Target, an STAS/SEC14 domain-containing protein from Rhodospirillales: MIELLPETKGNLIAVKMSGTVTEADMDMYFGRVEEIFLQERIEHLLLDWSELDGWAPGARTVGTWFGMHHRALMGRVAVLADNIWEDETVRITDIFQSATVRRFTPAEREKAMAWIREG
Starting binder, a nanobody: QVQLVESGGGLVQAGGSLRLSCAASGSISSRNTMGWYRQAPGKQRELVAAIFSSGFTDYADSVKGRFTISRDNAKNTVYLQMNSLKPGDTAVYYCNLFQTVGGEIYDYWGQGTQVTVSS

This is the structural model for those sequences.
């Protein structure tokens, strides 16, 4: 499941991915987020993976392609994730090479938000 | 400045193979993303395969298992091995290099190489 978080405001998009994320979830999420990019100058991203179990076939590729479309993003990208997602966090850094990407543990949500607000 | 020169395209029968090469020259950062895009007449250009600086690769679903992207960093050359070619793979294939240098974004494109797959 993917849901847009209430922290989404101004130049920040915040999303939570939970359970097993499907290709259909990613397609719907990409459509909704793209509308926000058309209306706002988005600079920052919060990815909440605290309840993420994984990606179904095709889902990760949709996420990679979406990230490549926005690879010029120059702000801060915070990833809330356990260390089991370390390889996926490296991929986020590779995709958003113009941004500053940082992983936080799920318990560090407030620290992550404070760090984004500093940017 | 970066220049990209594609080669290896041509005419091939369905089921055949081709290997595309893209030689990059100029001021190339060690931190870059290279990829192959393709565009058939009357269609939008689509991302086919990407290789990231960490060595991570990803592919469009339509080519997974048939195409392999690889890179020779010593030659600044990226390759696309295309096996089990289908008429639907007919397109102009473009090499892309994306890099960030000194906080500036640079997005370079080759001239393209034609791949034609006869039925």
């Amino acid at each position: 499941m993917i849901e847009l978080l209430p922290e989404t405001k101004g130049n920040l998009i915040a999303v939570k991915m939970s359970g097993t994320v499907t290709e259909a979830d990613m397609d719907m999420y990409f459509g909704r987020v793209e509308e926000i990019f058309l209306q706002e100058r988005i600079e920052h991203l919060l990815l909440d993976w605290s309840e993420l179990d994984g990606w179904a076939p095709g889902a990760r590729t949709v996420g990679t392609w979406f990230g490549m479309h926005h690879r010029a993003l120059m702000g801060r990208v915070a990833v809330l994730a356990d260390n089991i997602w370390e390889d996926e966090t490296v991929r986020i850094t590779d995709i958003f090479q113009s941004a500053t990407v940082r992983r936080f543990t799920p318990a560090e949500r407030e620290k992550a938000m404070a760090w984004i607000r500093e940017g | 400045q970066v220049q990209l020169v594609e080669s290896g395209g041509g005419l091939v029968q369905a089921g055949g193979s081709l290997r595309l090469s893209c030689a990059a020259s100029g001021s190339i950062s060690s931190r870059n993303t290279m990829g192959w895009y393709r565009q058939a007449p009357g269609k939008q250009r689509e991302l086919v395969a990407a290789i990231f600086s960490s060595g991570f690769t990803d592919y469009a679903d339509s080519v997974k298992g048939r195409f392999t992207i690889s890179r020779d960093n010593a030659k600044n050359t990226v390759y696309l091995q295309m096996n089990s070619l289908k008429p639907g793979d007919t397109a102009v294939y473009y090499c892309n290099l994306f890099q960030t240098v000194g906080g500036e974004i640079y997005d370079y494109w080759g001239q393209g190489t034609q791949v034609t797959v006869s039925s």

Both chains are numbered sequentially from their first residue, so the binder's numbers are not those of an antibody numbering scheme. The structures and the binding outcomes described here are all computed, not measured, and whether any of these designs really binds is unknown.

The site on the target combines a helical face with neighbouring loops. The helices supply Thr61, Thr64, Trp65, Met68, Arg91, Asp94 and Ile95; the loops supply Arg71, Ala72, Met74, Gln97 and Ser98. It is a mixed surface: greasy around Met68 and Ile95, charged at Arg71, Arg91 and Asp94, and polar at Gln97 and Ser98.

In the starting model, all three binder loops take part. From CDR1, Arg31 hydrogen-bonds to the backbone of target Thr93, and Thr33 reaches Met68 and Gln97. From CDR2, Phe52 lies against Thr64, Met68, Asp94 and Ile95, Ser54 hydrogen-bonds to Asp94, Phe56 covers Arg91, and Asp58 hydrogen-bonds to Thr61 and Thr64. From CDR3, Phe98 sits over Arg71 and Gln97, Thr100 hydrogen-bonds to Ser98, Ile105 fills in against Ala72, Met74 and Ser98, and Asp107 forms a salt bridge with Arg71. Framework residue Leu47 adds contact with Trp65 and Met68.

## Mutant 1: Asp58 to Ile

Annotation for the binder: Asp58 to Ile is predicted to make it bind the target worse. In the parent sequence, Asp58 in CDR2 hydrogen-bonds to target Thr61 and Thr64 and also touches Trp65. The mutant's own placement is not modelled with confidence, so its new contacts are unknown. A likely cost is that isoleucine's side chain cannot form hydrogen bonds to the two threonines. The parent sequence stays as it was.

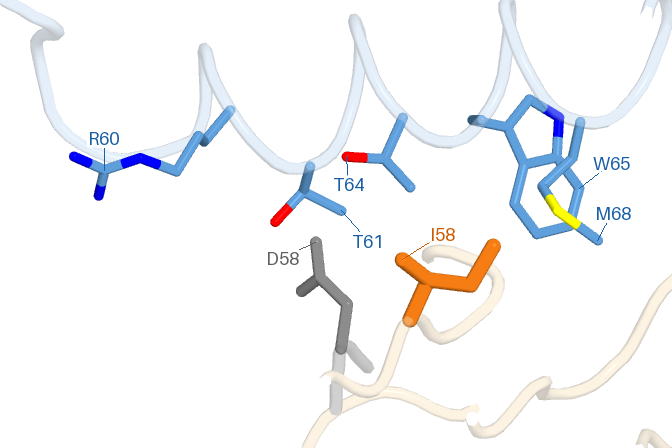
Asp58 to Ile on the binder, with the old side chain in gray, the new one in orange and target residues including Thr61, Thr64 and Trp65 in blue. Throughout, dashed lines are the polar contacts of just the one model drawn; the text goes by what most predictions agree on, which may be fewer bonds.

## Mutant 2: Phe52 to Trp, Gly103 to Phe and Ile105 to Leu

Introduced into this binder, the trio Phe52 to Trp, Gly103 to Phe and Ile105 to Leu is a predicted setback for binding. Phe52 rests on Thr64, Met68, Asp94 and Ile95 of the target, Ile105 on Ala72, Met74 and Ser98, while Gly103 only grazes Met74. No reliable arrangement emerges for the replacements. Two of the three are clearly larger than what they replace, so crowding is possible, but the substitutions cannot be judged separately. The parent sequence is kept.

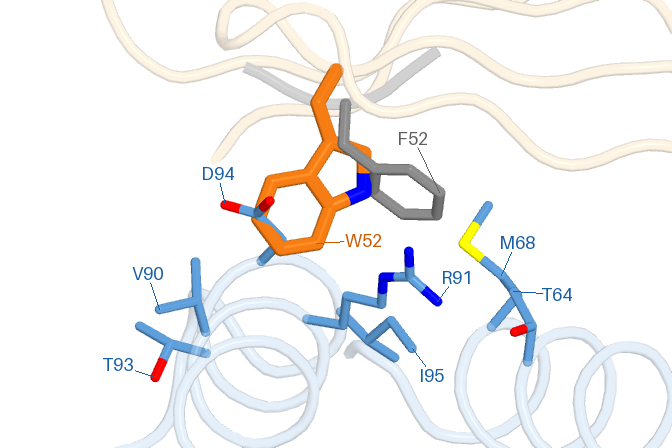
Phe52 to Trp, laid onto the parent pose, near target residues Thr64, Met68, Asp94 and Ile95.

## Mutant 3: Phe56 to Ile

Assuming the binder acquires Phe56 to Ile, the complex with the target is expected to be less stable. Phe56 in CDR2 lies against target Arg91. The model does not settle where Ile56 would go. Isoleucine stays nonpolar but lacks the flat aromatic ring, which may have suited the arginine; that is an inference from a single contact. The substitution is dropped.

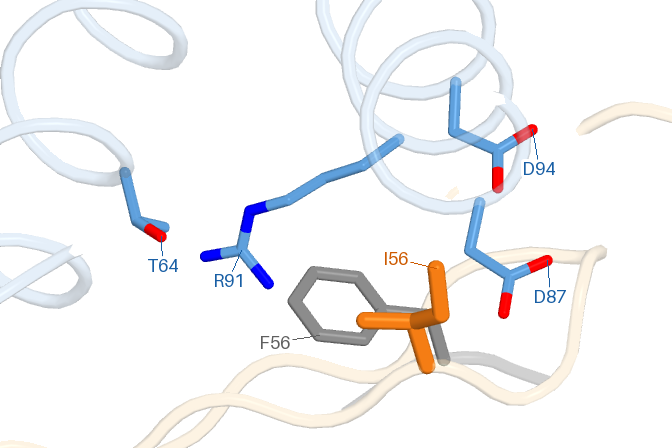
Phe56 to Ile, with target residues Thr64, Asp87, Arg91 and Asp94.

## Mutant 4: Phe56 to Tyr

The Phe56 to Tyr variant shows poorer binding in the prediction. The residue replaced is again the one resting on target Arg91, and the mutant's contacts cannot be read with confidence. Tyrosine keeps the aromatic ring, so loss of aromaticity cannot be the cause here. What is new is a polar hydroxyl group, and the contacts do not show why it should cost anything. The parent sequence retains Phe56.

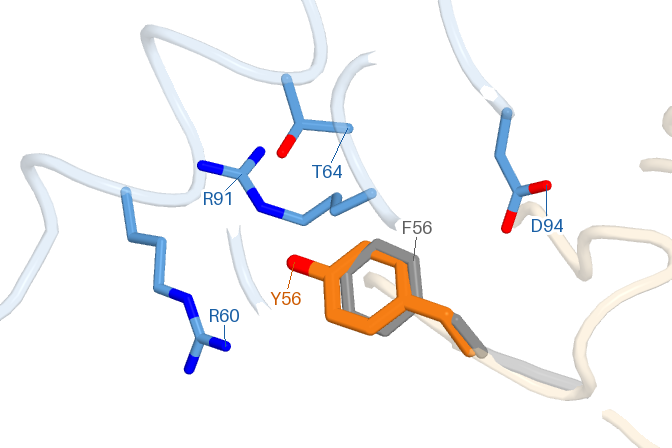
Phe56 to Tyr, with target residues Arg60, Thr64, Arg91 and Asp94.

## Mutant 5: Asn32 to Ile

Binding verdict, Asn32 to Ile in the binder: improved, according to the prediction. Position 32 in CDR1 sits at the edge of the interface. Asn32 makes only slight contact with target Gln97, and Ile32 does the same. The substitution swaps a polar side chain for a nonpolar one, but the listed contacts do not explain the gain. Ile32 is carried forward into the parent sequence.

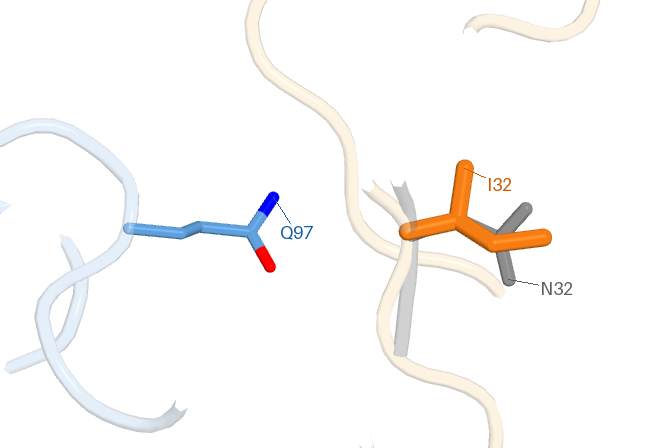
Asn32 to Ile, beside target residue Gln97.

## Mutant 6: Ser54 to Ala, Gly103 to Asp and Asp107 to Pro

Annotation for the binder: Ser54 to Ala, Gly103 to Asp and Asp107 to Pro together are predicted to make it bind the target far worse. Ser54 hydrogen-bonds to Asp94 through both its side chain and its backbone, and Asp107 holds a salt bridge with target Arg71. The mutant's interface is not resolved. Proline has no charge to offer Arg71, so losing the salt bridge is a plausible part of the damage, though the three changes are not separated. None is kept.

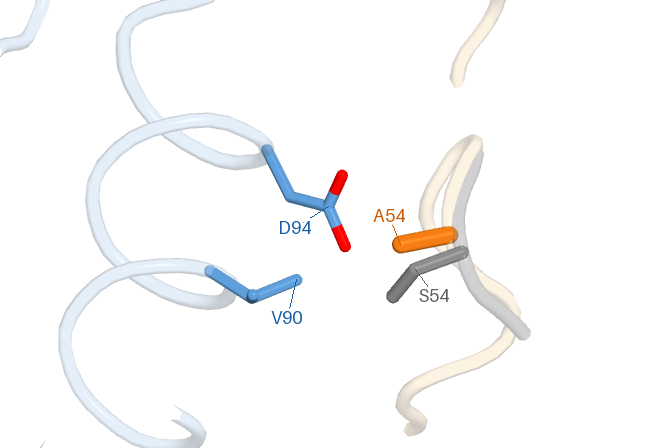
Ser54 to Ala, laid onto the parent pose, near target residues Val90 and Asp94.

## Mutant 7: Thr33 to Met, Phe52 to Asp and Phe98 to Met

Introduced into this binder, Thr33 to Met, Phe52 to Asp and Phe98 to Met are, as a set, a large predicted setback for binding. Thr33 touches Met68 and hydrogen-bonds to Gln97; Phe52 covers Met68, Ile95 and their neighbours; Phe98 rests on Arg71 and Gln97. The model gives no trustworthy replacement contacts. Asp52 would bring a negative charge to a patch containing greasy residues and the target's own Asp94, which probably hurts. The blame remains shared, and the parent sequence is unchanged.

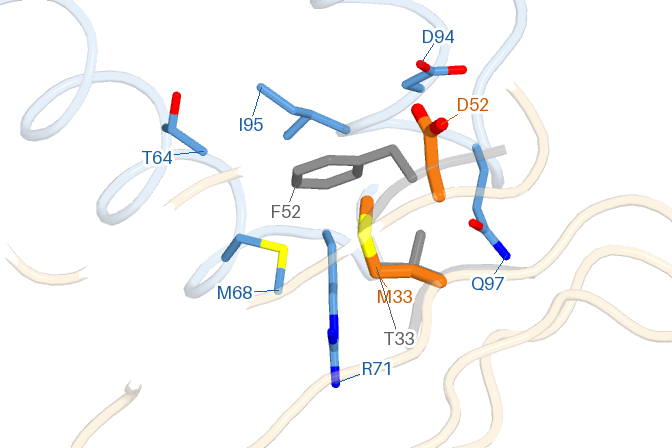
Thr33 to Met and Phe52 to Asp, laid onto the parent pose, near target residues including Met68, Asp94, Ile95 and Gln97.

## Mutant 8: Gly103 to Arg

Assuming the binder acquires Gly103 to Arg, the complex with the target is expected to be about as stable as before. Gly103 in CDR3 has a glancing contact with target Met74, and Arg103 has much the same. Elsewhere, the backbone hydrogen bond from Phe98 to Gln97 disappears from the model. The long, charged side chain finds no clear partner, which fits the flat result. Gly103 remains in the parent sequence.

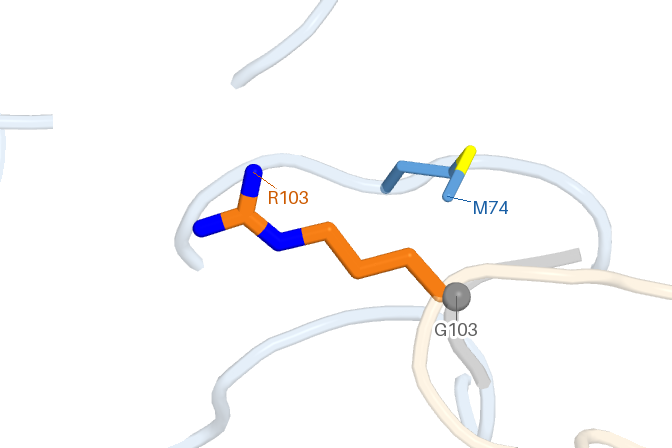
Gly103 to Arg, beside target residue Met74.

## Mutant 9: Ile32 to Ser, Phe56 to Tyr and Tyr59 to His

The variant with Ile32 to Ser, Phe56 to Tyr and Tyr59 to His shows much poorer predicted binding. Ile32 lightly meets Gln97, Phe56 lies on Arg91, and Tyr59 makes marginal contact with Thr61 and Trp65. Where the new side chains settle is uncertain. Phe56 to Tyr was already unfavorable alone, so it may contribute here, but the shares of the other two are unknown. All three are discarded.

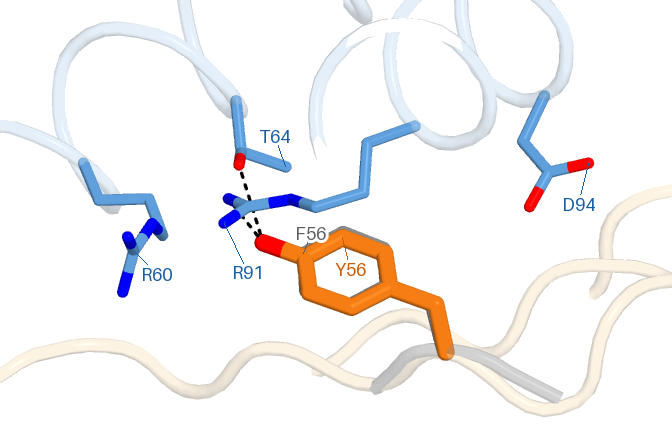
Phe56 to Tyr, with target residues Arg60, Thr64, Arg91 and Asp94.

## Mutant 10: Asp58 to Ile

Binding verdict, Asp58 to Ile in the binder: much worsened, by prediction. This is the first mutant's substitution, now tested with Ile32 in the parent sequence. Asp58 still hydrogen-bonds to target Thr61 and Thr64 and still touches Trp65, and once more the mutant lacks a dependable model. The same inference applies: with the surrounding loop as it is, a nonpolar side chain gives up those hydrogen bonds without evident compensation. Asp58 stays.

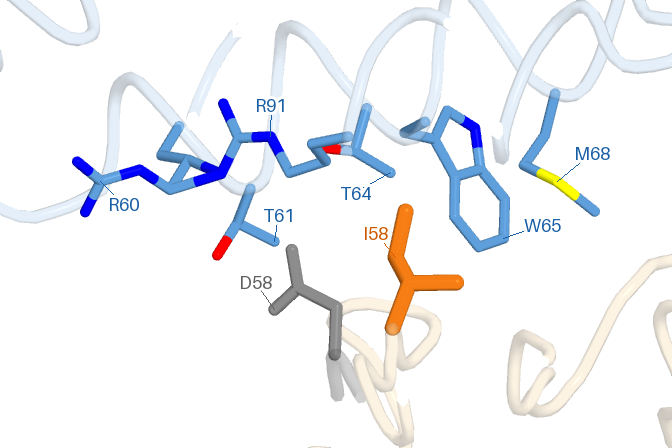
Asp58 to Ile, with target residues including Thr61, Thr64, Trp65, Met68 and Arg91.

## Mutant 11: Phe52 to Tyr, Phe56 to Lys and Phe98 to Leu

Annotation for the binder: Phe52 to Tyr, Phe56 to Lys and Phe98 to Leu are predicted to make it bind the target far worse. All three phenylalanines are in contact: Phe52 with the Met68 and Ile95 region, Phe56 with Arg91, Phe98 with Arg71 and Gln97. The new contacts are not established. Lys56 would set a positive charge near the positive Arg91, a probable source of repulsion. The other two may matter as much, and the parent sequence keeps its phenylalanines.

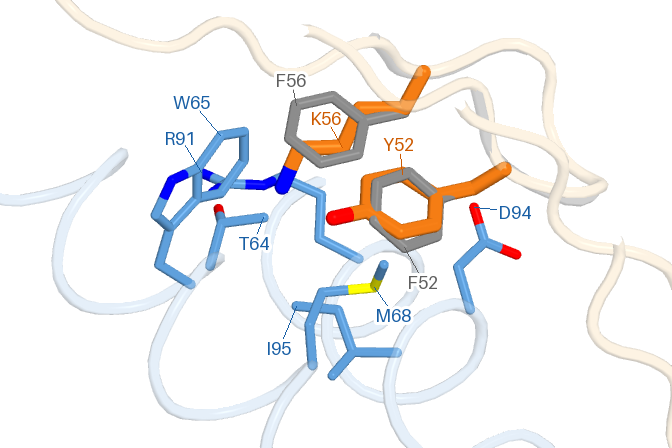
Phe52 to Tyr and Phe56 to Lys, laid onto the parent pose, near target residues including Met68, Arg91, Asp94 and Ile95.

## Mutant 12: Asp58 to Val, Phe98 to Trp and Thr100 to Arg

Introduced into this binder, Asp58 to Val, Phe98 to Trp and Thr100 to Arg are together a large predicted setback for binding. They replace the hydrogen bonds of Asp58 to Thr61 and Thr64, the cover Phe98 gives Arg71 and Gln97, and the hydrogen bond from Thr100 to Ser98. The mutant interface is left unclear. Valine, like isoleucine, cannot restore the side-chain hydrogen bonds at position 58, though that is only one of three changes. The parent sequence holds.

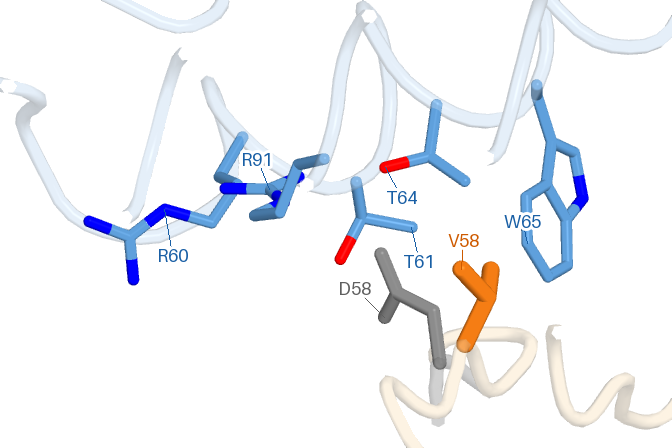
Asp58 to Val, laid onto the parent pose, near target residues including Thr61, Thr64, Trp65 and Arg91.

## Mutant 13: Thr33 to Val, Thr100 to Ser and Ile105 to Ala

Assuming the binder acquires Thr33 to Val, Thr100 to Ser and Ile105 to Ala, the complex with the target is expected to be far less stable. Thr33 hydrogen-bonds to Gln97, Thr100 to Ser98, and Ile105 fills space against Ala72, Met74 and Ser98. The altered contacts cannot be assigned. Every replacement is similar in character or smaller, and Ala105 in particular would probably leave less packing against Met74. No single substitution can be held responsible, and none is retained.

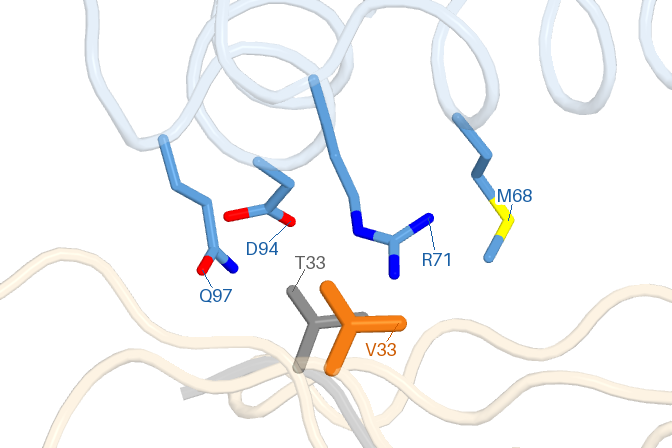
Thr33 to Val, with target residues Met68, Arg71, Asp94 and Gln97.

## Mutant 14: Ile32 to Arg, Phe52 to Leu and Phe98 to Tyr

The variant with Ile32 to Arg, Phe52 to Leu and Phe98 to Tyr shows much poorer predicted binding. Ile32 is peripheral, near Gln97, whereas Phe52 and Phe98 are both well engaged, the first with Met68, Ile95 and neighbours, the second with Arg71 and Gln97. The model offers no firm view of their successors. Leu52 is nonpolar but smaller than phenylalanine and not aromatic, so it may cover the patch less well. The parent sequence is unaltered.

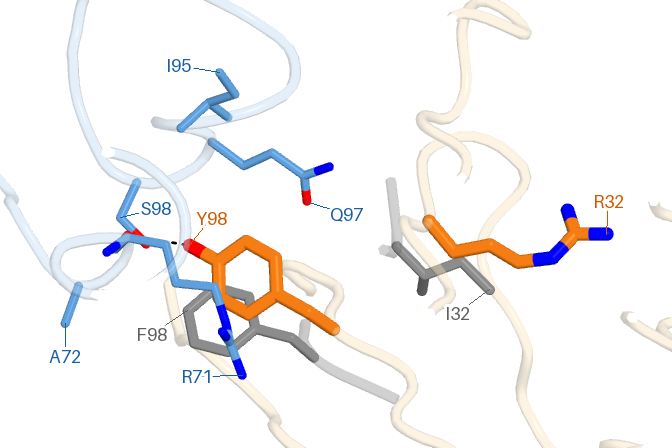
Phe98 to Tyr and Ile32 to Arg, with target residues Arg71, Ala72, Ile95, Gln97 and Ser98.

## Mutant 15: Arg31 to Lys, Ser54 to His and Gly103 to Arg

Binding verdict, Arg31 to Lys, Ser54 to His and Gly103 to Arg in the binder: improved, by prediction. Lys31 keeps a backbone hydrogen bond to target Gln97 but loses the side-chain bond Arg31 made to the target's backbone. His54 keeps the hydrogen bonds to Asp94 and adds contact with Val90, perhaps because it is larger than serine. Arg103 still only skims Met74, and Thr100 gains a hydrogen bond to Gln97. Arg103 was neutral alone earlier, but the gain belongs to the set. All three enter the parent sequence.

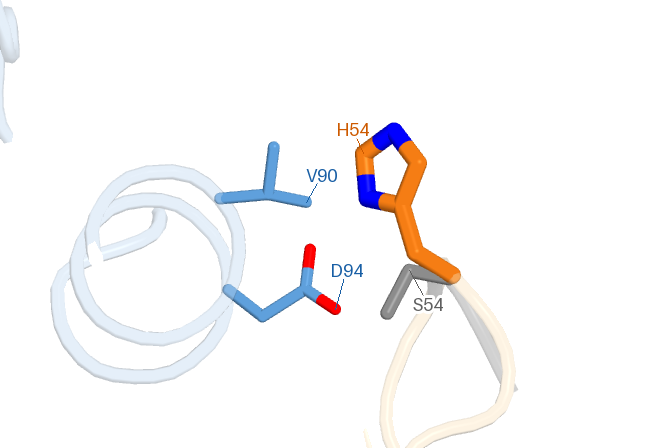
Ser54 to His, with target residues Val90 and Asp94.

## Mutant 16: Lys31 to Leu, Phe98 to Leu and Thr100 to Ile

Annotation for the binder: Lys31 to Leu, Phe98 to Leu and Thr100 to Ile are predicted to make it bind the target far worse. All three positions meet target Gln97: Lys31 and Phe98 through backbone hydrogen bonds, Thr100 through a hydrogen bond that it also extends to Ser98. How the mutant sits is not reliably known. Isoleucine's side chain cannot replace threonine's hydrogen bonds, a likely loss, but the three effects are entangled. The parent sequence stands.

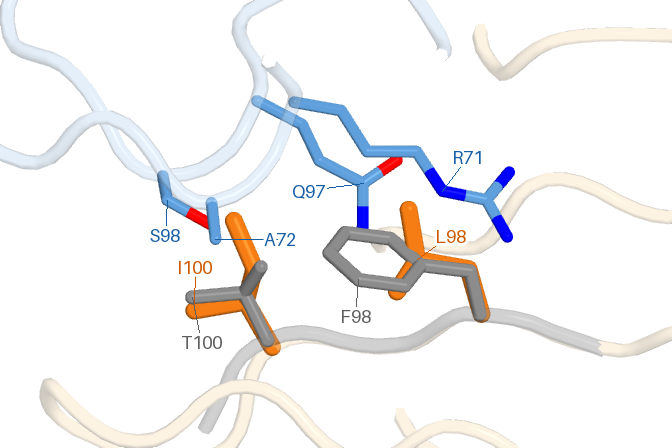
Phe98 to Leu and Thr100 to Ile, laid onto the parent pose, near target residues Arg71, Ala72, Gln97 and Ser98.

## Mutant 17: His54 to Ser, Phe56 to Ser and Asp58 to Ile

Introduced into this binder, His54 to Ser, Phe56 to Ser and Asp58 to Ile are together a predicted improvement for binding. Ser54 keeps a hydrogen bond to target Asp94 but gives up the contact with Val90. Ser56 trades the cover over Val90 and Arg91 for a hydrogen bond to Asp94. Ile58 loses the hydrogen bonds to Thr61 and Thr64, yet now packs against Thr64, Met68 and Arg91. Asp58 to Ile was unfavorable twice with Phe56 present; the smaller Ser56 may make room for it, an inference the set cannot prove. Nearby, binder Asp61 no longer sits close to the like-charged Glu23. All three substitutions are carried forward.

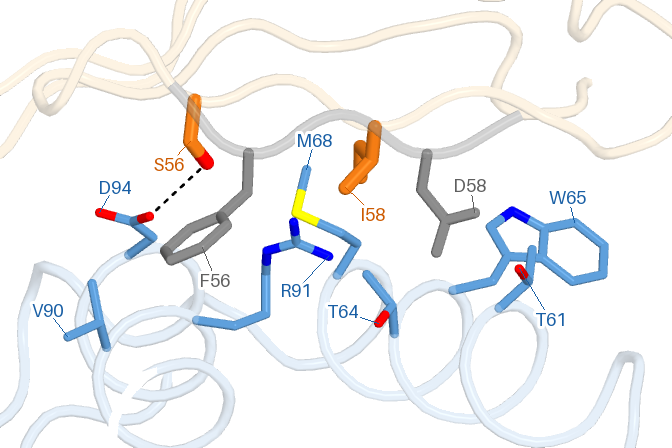
Asp58 to Ile and Phe56 to Ser, with target residues including Thr64, Met68, Arg91 and Asp94.

## Mutant 18: Ser54 to Glu, Gln99 to Asp and Asp107 to Glu

Assuming the binder acquires Ser54 to Glu, Gln99 to Asp and Asp107 to Glu, the complex with the target is expected to be far less stable. Ser54 hydrogen-bonds to Asp94, Gln99 brushes Gln97, and Asp107 pairs with Arg71. The new contacts remain undetermined. Glu54 would put a negative charge beside the negative Asp94, so repulsion is likely. Glu107 keeps the charge that Arg71 calls for, but its separate effect is hidden. The parent sequence is kept.

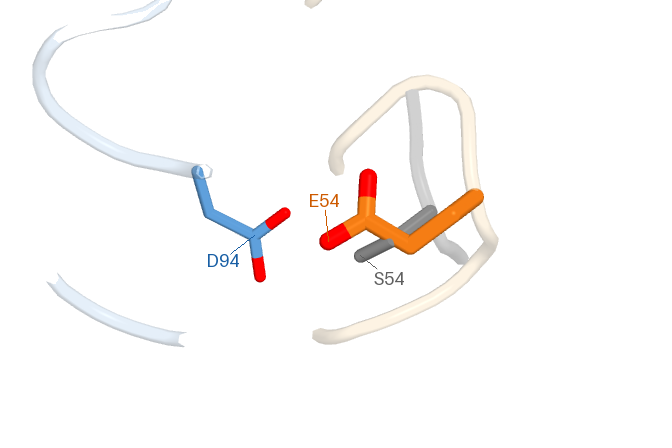
Ser54 to Glu, laid onto the parent pose, near target residue Asp94.

## Mutant 19: Ser54 to Lys, Phe98 to Gln and Thr100 to Gln

The variant with Ser54 to Lys, Phe98 to Gln and Thr100 to Gln shows much poorer predicted binding. Ser54 hydrogen-bonds to Asp94, Phe98 covers Arg71, Ala72 and Gln97, and Thr100 bonds to Gln97 and Ser98. The replacements have no well-supported positions. Lys54 has the charge opposite to Asp94's, yet the set still fails to help; the loss of Phe98's nonpolar ring is a plausible reason. The parent sequence remains the one from mutant 17.

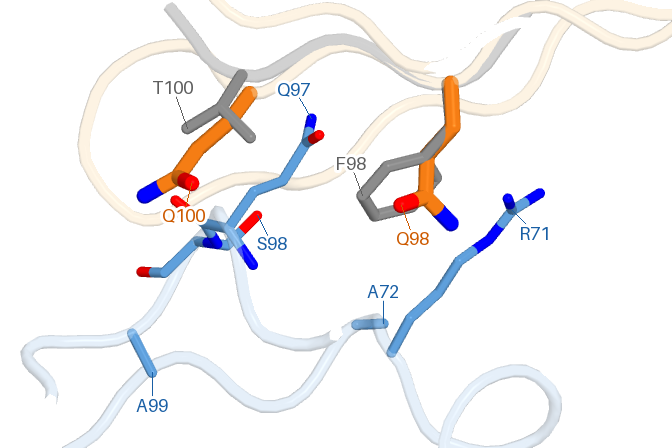
Phe98 to Gln and Thr100 to Gln, laid onto the parent pose, near target residues including Arg71, Ala72, Gln97 and Ser98.

## The best design

The best design overall is mutant 17, predicted to bind far better than the starting binder, with an interface modelled at moderate confidence. It differs from the start by Arg31 to Lys, Asn32 to Ile, Phe56 to Ser, Asp58 to Ile and Gly103 to Arg.

Final binder: QVQLVESGGGLVQAGGSLRLSCAASGSISSKITMGWYRQAPGKQRELVAAIFSSGSTIYADSVKGRFTISRDNAKNTVYLQMNSLKPGDTAVYYCNLFQTVGREIYDYWGQGTQVTVSS

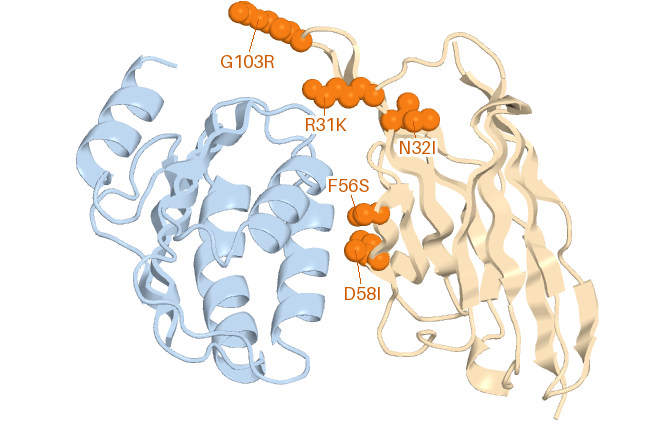
The whole final complex, with the target in pale blue, the binder in pale orange and the side chains that differ from the start as orange spheres.

## What this target wants from a binder

The predictions favor an aromatic, nonpolar anchor at position 52 against Met68, Asp94 and Ile95, and another at 98 over Arg71, Ala72 and Gln97. Phenylalanine is the residue to keep at both, although every alternative was tried only alongside other changes.

Next to Asp94, they favor small hydroxyl side chains at 54 and 56. Histidine at 54 was also tolerated, within an improving set; a negative charge there is best avoided. Positions 56 and 58 should be designed together: isoleucine at 58 is unfavorable beside Phe56 but belongs to the best design beside Ser56.

Around Gln97 and Ser98, threonine at 33 and 100 supplies hydrogen bonds, and nonpolar replacements were unfavorable in combination. Lysine at 31 and isoleucine at 32 are both part of the best design; only the latter was shown to help alone.

At the CDR3 edge, isoleucine at 105 fits against Ala72 and Met74, and aspartate at 107 answers the positive charge of Arg71. Their replacements failed only in company, so these preferences are likely rather than proven. Position 103 appears permissive to arginine, and offers little to gain by itself.